The binder covered a mixed surface of helices, strands and loops on the Panacea domain-containing protein from Peptococcus simiae, where aromatic and leucine side chains lay alongside a glycine-rich stretch and scattered charges. All structures and binding effects described here were computed, and none was observed in an experiment.

Target sequence: MKALDLARYIIYRCYDIGKPISNLQLQQILYFVQVSFLQEEGHLAFAESIEAWQFGPVIPSVYYNFSGYGGLKIPISEGKYIDFSGRDLVDQVCMESTLIEAWELLEMSHEKEGAWHRVYNNGKGNRDVISPAVMKTYSIERK

Starting design, a 64-residue minibinder: MRRDFTREEAEELARAYEAVGGVTELEAEFLEALVEADPSDPEWALYVAVFDLLEELLEKRRAR

The predicted pose of the binder on its target:
Amino acid sequence: MKALDLARYIIYRCYDIGKPISNLQLQQILYFVQVSFLQEEGHLAFAESIEAWQFGPVIPSVYYNFSGYGGLKIPISEGKYIDFSGRDLVDQVCMESTLIEAWELLEMSHEKEGAWHRVYNNGKGNRDVISPAVMKTYSIERK
Amino acid sequence: MRRDFTREEAEELARAYEAVGGVTELEAEFLEALVEADPSDPEWALYVAVFDLLEELLEKRRAR
């Protein structure tokens, strides 16, 4: 599915849980959704590339779509329920990601030995793509 | 929730973390990034979001 469509579903679902999110949290949740799809179903949730930025993994087209909100919570008007295959896995990631503090979620995406950290390489890999193979091999998902 | 911040505010936040103590490596790296941040950076929205997270975390740390 398109990353932006998935992003709008995530915004909707996080509001439904009572835990609205910022653009930064959205990028991290998208990353963890992709990792979960690769690990649990053996395929990608979306085809758009995830890049290693300083503050974590980012899907640039999604980031720029919501950058106007800065650090604020993205409003519910941007969210949209959609029915698609694999929604239960997305719902699980949304629940898990919003049950912990936003800083903890950010720390998880920066985990040493993780995919982001290996690609970012202390800045040398800034804006490099985190490939599906690297995500599958090196990502650590907390349960 | 914050739309912007100044270098002075970032420096004050960094000093506040130092005063409380127990600053992690990631916290220190991000605090330094905020102090050095340029408001014209196309990623400025991420800097603002990180500032908000660190400020919230500090408030919780002080309340303990």

Each mutant was made from, and compared with, the best design so far, called the incumbent. All mutations were in the binder, and three-letter names denote target residues unless marked otherwise.

## Mutant 1

Glutamate 27 to lysine with proline 42 to glutamate gave a large predicted loss. Glutamate 27 had rested against Trp103, and the proline's backbone had hydrogen-bonded to Tyr63. The mutant could not be placed reliably on the target, so its contacts offered no explanation.

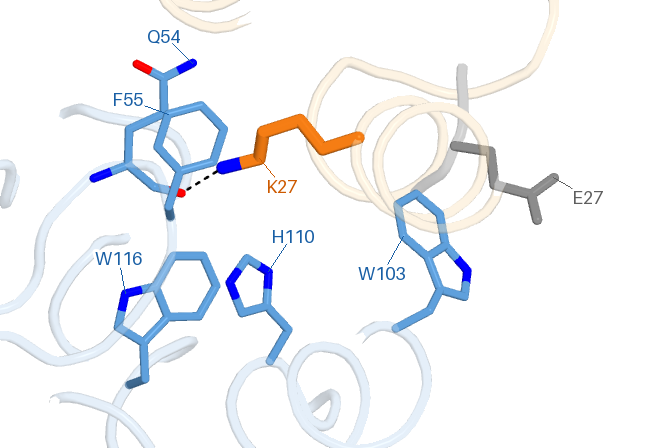
Glutamate 27 to lysine, with the old side chain gray, the new one orange and target residues, including Phe55, Trp103 and His110, blue. Here and below, any dashes link polar atoms that lie close in one sampled model; a bond that most other predictions lack is treated as absent in the text.

## Mutant 2

Arginine 2 to glutamine and alanine 45 to serine left predicted binding about the same. The arginine had only grazed the target, whereas glutamine hydrogen-bonded to the Gly70 backbone. Serine kept alanine's contact with Tyr63 and bonded to the backbones of Ser67 and Gly70. These bonds may only have repaid the cost of shedding water.

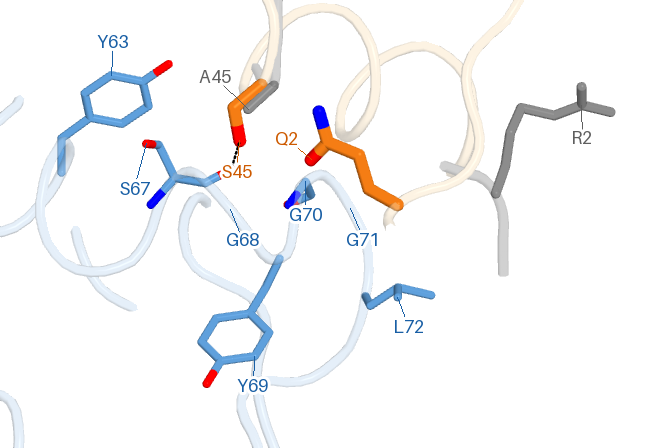
Alanine 45 to serine and arginine 2 to glutamine, with Tyr63, Ser67 and Gly70.

## Mutant 3

Changing alanine 33 to arginine and leucine 53 to aspartate made little predicted difference. Position 33 traded packing on Phe55 for hydrogen bonds to Gln54, while aspartate lay against Ala102 and Trp103 as leucine had. The new bonds might have offset the cost of a charge on that nonpolar patch.

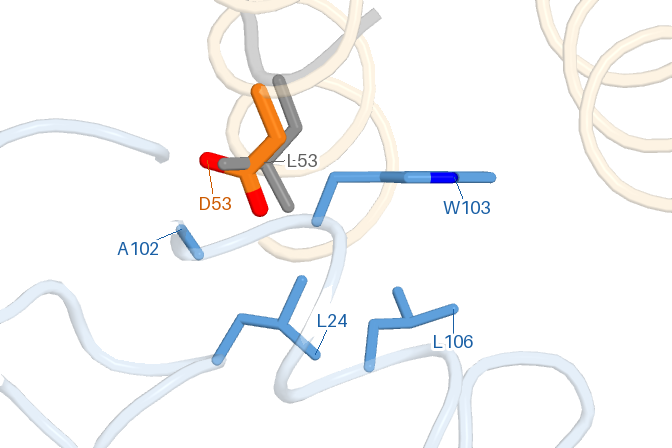
Leucine 53 to aspartate, with Ala102 and Trp103.

## Mutant 4

Arginine 3 to leucine with alanine 49 to threonine was predicted to be roughly neutral. Leucine reached Leu72, where arginine had made no lasting contact, and threonine kept alanine's place against Leu24. The starting design remained the incumbent.

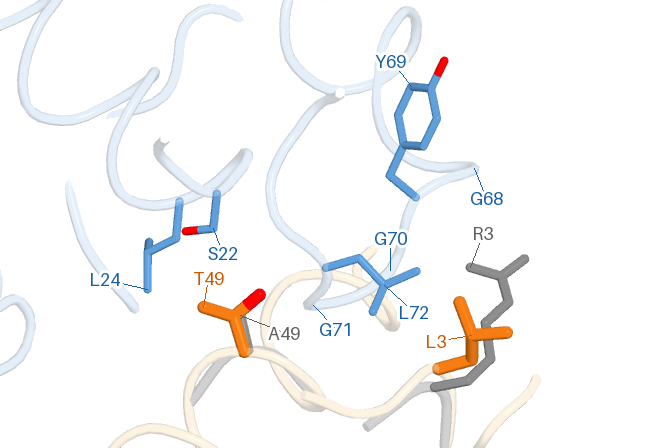
Alanine 49 to threonine and arginine 3 to leucine, with Leu24 and Leu72.

## Mutant 5

Aspartate 52 to asparagine and leucine 57 to arginine produced a predicted gain. Aspartate had only brushed Gly71, but asparagine hydrogen-bonded to its backbone, plausibly because an amide can donate a hydrogen bond and a carboxylate cannot. Arginine, whose flat cationic tip suits aromatic rings, retained leucine's contact with Trp103.

Elsewhere, binder Arg3 settled against Leu72, and binder positions 43 and 45 gained backbone bonds to Tyr63. Neither mutation could be credited alone, and both were carried forward in the new incumbent.

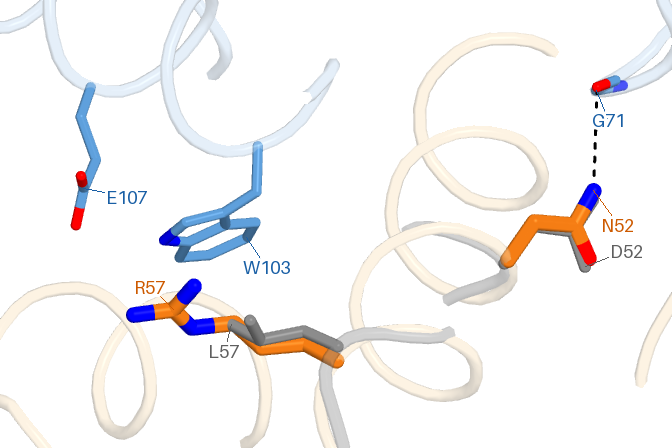
Leucine 57 to arginine and aspartate 52 to asparagine, with Gly71, Trp103 and Glu107.

## Mutant 6

With glutamate 43 to leucine and tyrosine 47 to glutamine came a predicted loss. Leucine still touched Trp53 but lacked glutamate's salt bridge to Arg127 and backbone bond to Tyr63. Glutamine stayed on Phe55 without tyrosine's hydrogen bond to Gln54. A nonpolar side chain may have been a poor neighbor for the charged Arg127.

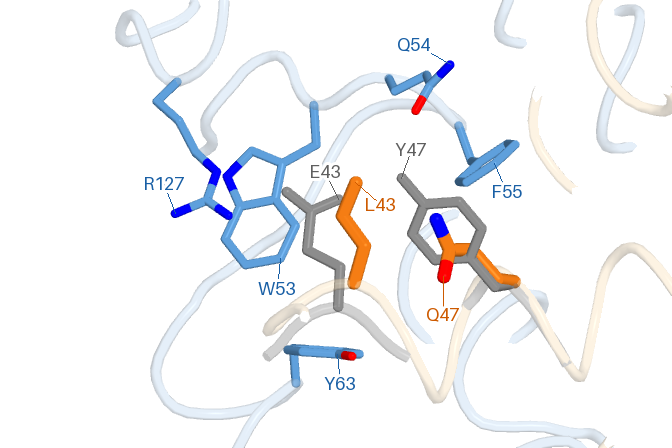
Glutamate 43 to leucine and tyrosine 47 to glutamine, with Trp53, Gln54, Phe55 and Arg127.

## Mutant 7

Valine 50 to tyrosine plus lysine 60 to tyrosine caused a large predicted loss. Position 50 now reached Leu106 as well as Phe55, while position 60 exchanged its salt bridge with Glu101 for simple packing. Binder positions 42, 43 and 45 lost their backbone bonds to Tyr63, suggesting that the added bulk had shifted the binder.

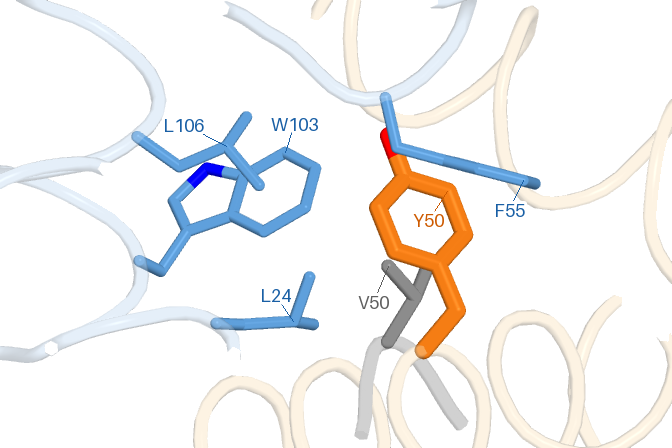
Valine 50 to tyrosine, with Leu24, Phe55, Trp103 and Leu106.

## Mutant 8

After arginine 3 to isoleucine and tyrosine 47 to alanine, predicted binding was essentially unchanged. The positions kept their packing on Leu72 and Phe55, respectively, but gave up hydrogen bonds to the Gly68 backbone and Gln54. Binder Asn52 also lost its bond to Gly71. None of these bonds seemed indispensable, and the incumbent stood.

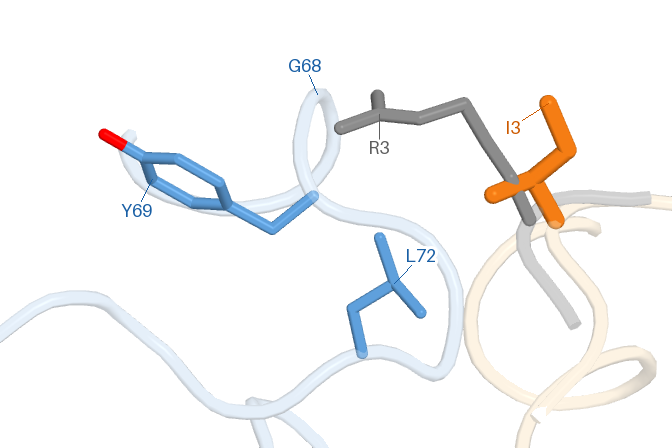
Arginine 3 to isoleucine, with Gly68, Tyr69 and Leu72.

## Mutant 9

Alanine 45 to tyrosine and tyrosine 47 to isoleucine led to a predicted loss. Position 45 stayed against Ser67 and Gly70 but lost both its packing and its backbone bond with Tyr63, perhaps because the ring was too large for alanine's niche. Isoleucine touched Phe55 but made no bond to Gln54.

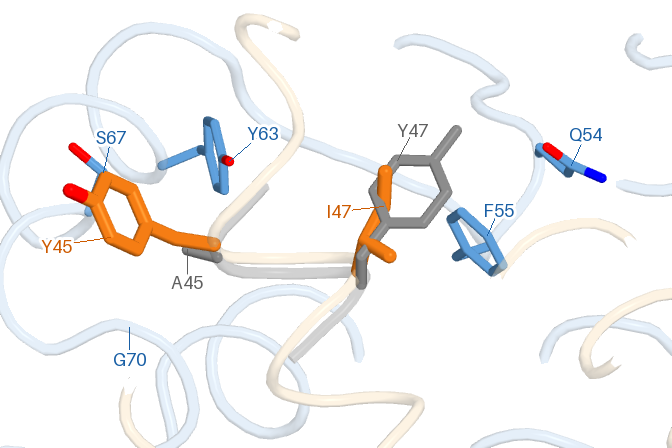
Alanine 45 to tyrosine and tyrosine 47 to isoleucine, with Phe55, Tyr63 and Ser67.

## Mutant 10

For arginine 2 to histidine with glutamate 43 to proline, the predicted loss was large. Position 2 went from marginal contact to nothing steady. Proline kept only Trp53 among glutamate's partners, and other binder contacts with Gly71 and Leu72 disappeared. Its rigid ring may have distorted the loop leading into the binder's third helix.

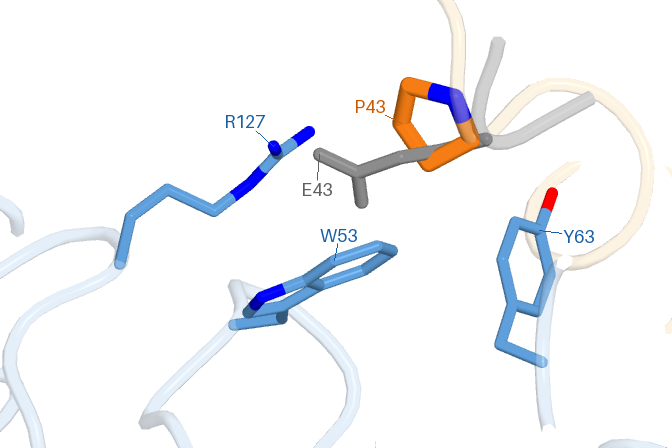
Glutamate 43 to proline, with Trp53, Tyr63 and Arg127.

## Mutant 11

Tryptophan 44 to valine and asparagine 52 to threonine brought a predicted loss. Position 44 only skimmed Tyr63 in either form. Threonine lost asparagine's bond to Gly71, and binder Val48 left that glycine too. A looser hold on this loop was one possible cause, though removing tryptophan might also have affected the binder's own fold.

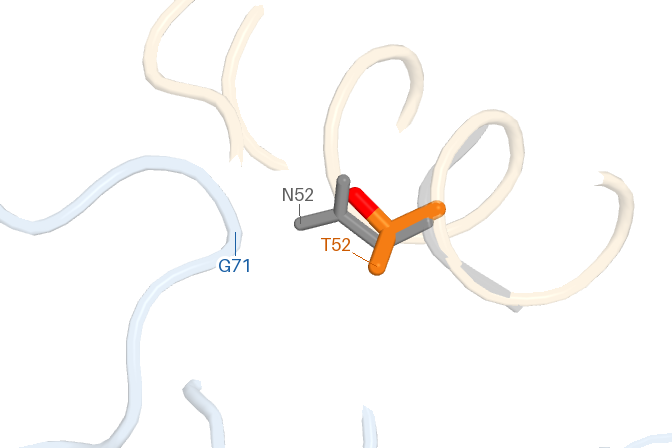
Asparagine 52 to threonine, with Gly71.

## Mutant 12

Pairing glutamate 27 to lysine with arginine 57 to tryptophan resulted in a large predicted loss. Both original side chains had lain against Trp103, and no dependable bound arrangement emerged for the mutant. The resemblance to mutant 1 cast suspicion on the charge reversal without isolating it.

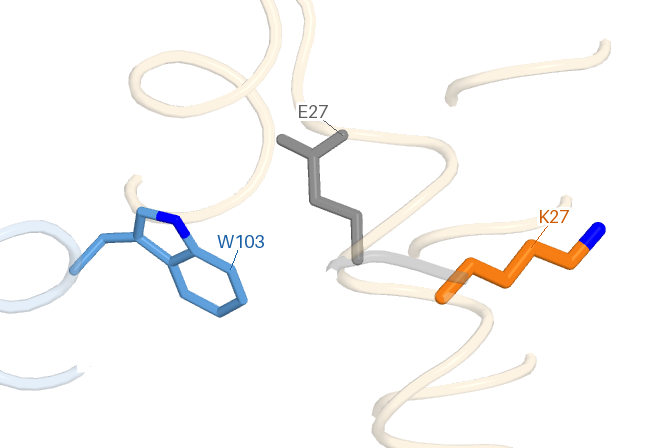
Glutamate 27 to lysine beside Trp103, with the mutant laid onto the incumbent's pose.

## Mutant 13

Glutamate 27 to asparagine and glutamate 43 to lysine gave a large predicted loss. The glutamates had contacted Trp103 and Arg127, respectively, but the mutant's placement was too uncertain to assign new contacts. Repulsion between the lysine and Arg127 could have contributed.

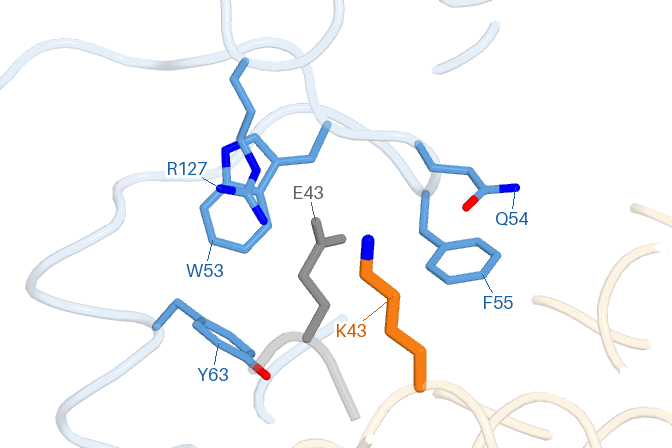
Glutamate 43 to lysine, overlaid on the incumbent's pose, with Trp53, Tyr63 and Arg127.

## Mutant 14

Mutating glutamate 43 to alanine and alanine 45 to valine yielded a predicted loss. Position 43 stayed on Trp53 and valine preserved alanine's packing, but both positions lost their backbone bonds to Tyr63. Binder Asp41 took over the salt bridge to Arg127, so pairing that charge was apparently not enough. Contacts with Gly71 also lapsed.

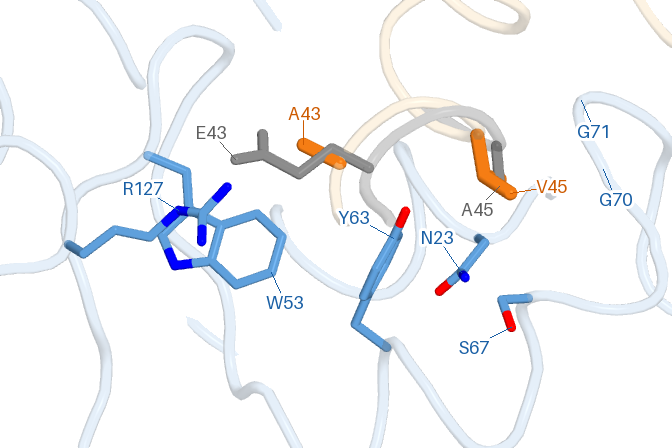
Alanine 45 to valine and glutamate 43 to alanine, with Trp53, Tyr63 and Arg127.

## Mutant 15

Phenylalanine 30 to leucine with arginine 57 to leucine registered as a predicted loss. Phenylalanine had spanned Phe55, Trp103, Leu106 and His110, whereas the smaller leucine no longer reached Leu106 or His110. Position 57 stayed on Trp103. Reduced coverage was a plausible cause, although this mutant also undid a mutation from mutant 5.

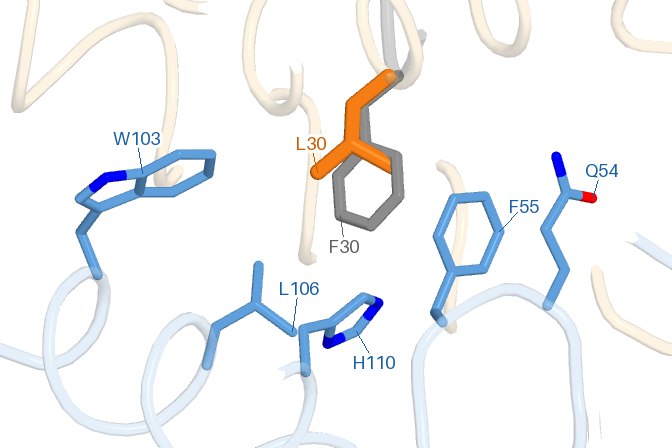
Phenylalanine 30 to leucine, with Phe55, Trp103, Leu106 and His110.

## Mutant 16

Tyrosine 47 to methionine and valine 48 to serine gave a large predicted gain. Methionine kept tyrosine's packing on Phe55 without the bond to Gln54. Valine had pressed against Gly71, but serine hardly met it, and binder Arg3 gained a backbone-to-backbone hydrogen bond with that glycine.

The smaller serine may have let the backbones approach, while flexible methionine may have adapted well to the Phe55 ring. Their contributions were not separated, and both passed into the new incumbent.

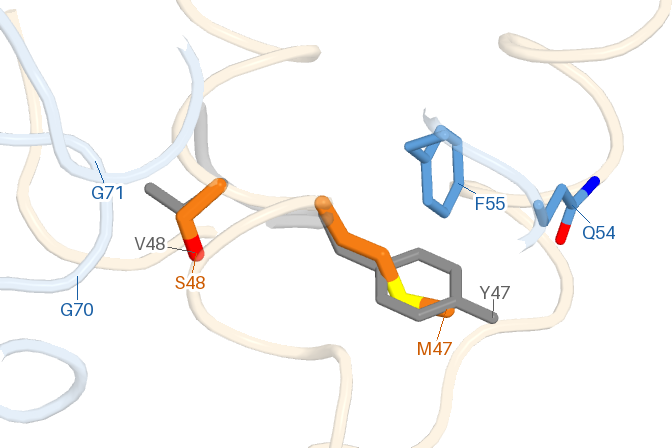
Tyrosine 47 to methionine and valine 48 to serine, with Gln54, Phe55, Gly70 and Gly71.

## Mutant 17

Glutamate 27 to tryptophan and leucine 54 to tryptophan produced a large predicted loss. Position 27 kept Trp103, added Leu106 and hydrogen-bonded to Glu107, but position 54 came away from Trp103. So did binder Leu26 and Phe30, suggesting that the bulky rings disrupted the packing around it.

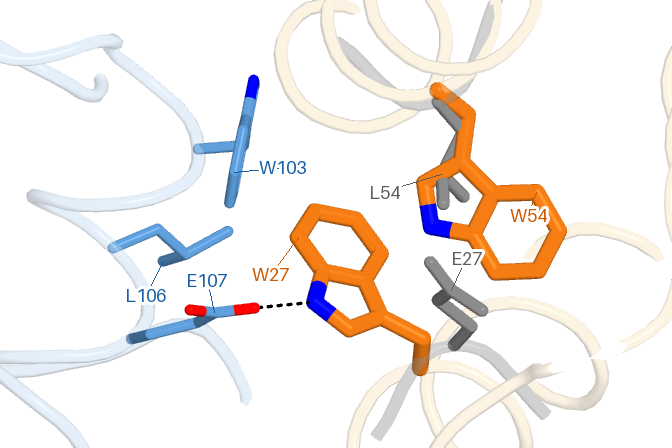
Glutamate 27 to tryptophan and leucine 54 to tryptophan, with Trp103, Leu106 and Glu107.

## The final design and the target's preferences

Mutant 16 was the best overall, with a large predicted gain over the start and a confidently modelled interface. It carried aspartate 52 to asparagine, leucine 57 to arginine, tyrosine 47 to methionine and valine 48 to serine.

Final sequence: MRRDFTREEAEELARAYEAVGGVTELEAEFLEALVEADPSDPEWALMSAVFNLLEERLEKRRAR

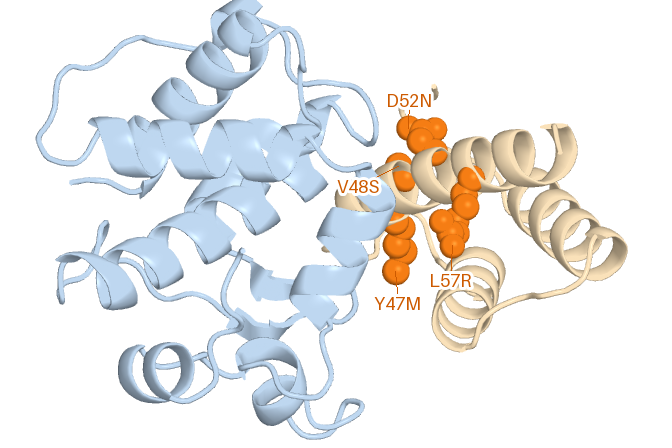
The final complex, with the target pale blue, the binder pale orange and side chains that differ from the start as orange spheres.

The predictions favored close, mostly nonpolar packing on the target's aromatic rings. Binder Leu26, Glu27, Leu53, Leu54 and Arg57 surrounded target Trp103, and binder Phe30 bridged from there to target Phe55. Binder Leu46, never mutated, joined binder Met47 and Val50 on that phenylalanine.

Around this core, they favored alanine at binder position 45, methionine at 47 paired with serine at 48, asparagine at 52 paired with arginine at 57, and lysine at 60 facing Glu101. Every mutant that replaced glutamate 27 or 43 showed a predicted loss, although glutamate 43 ended up bonded to the Gln54 backbone rather than Arg127. Binder positions 3, 33, 49 and 53 tolerated the changes tried.

Because mutations came in pairs, each preference remained an inference. On that footing, the predictions argued against replacing those glutamates, shrinking the aromatic side chain at 30, or adding bulk at 45, 50 or 54.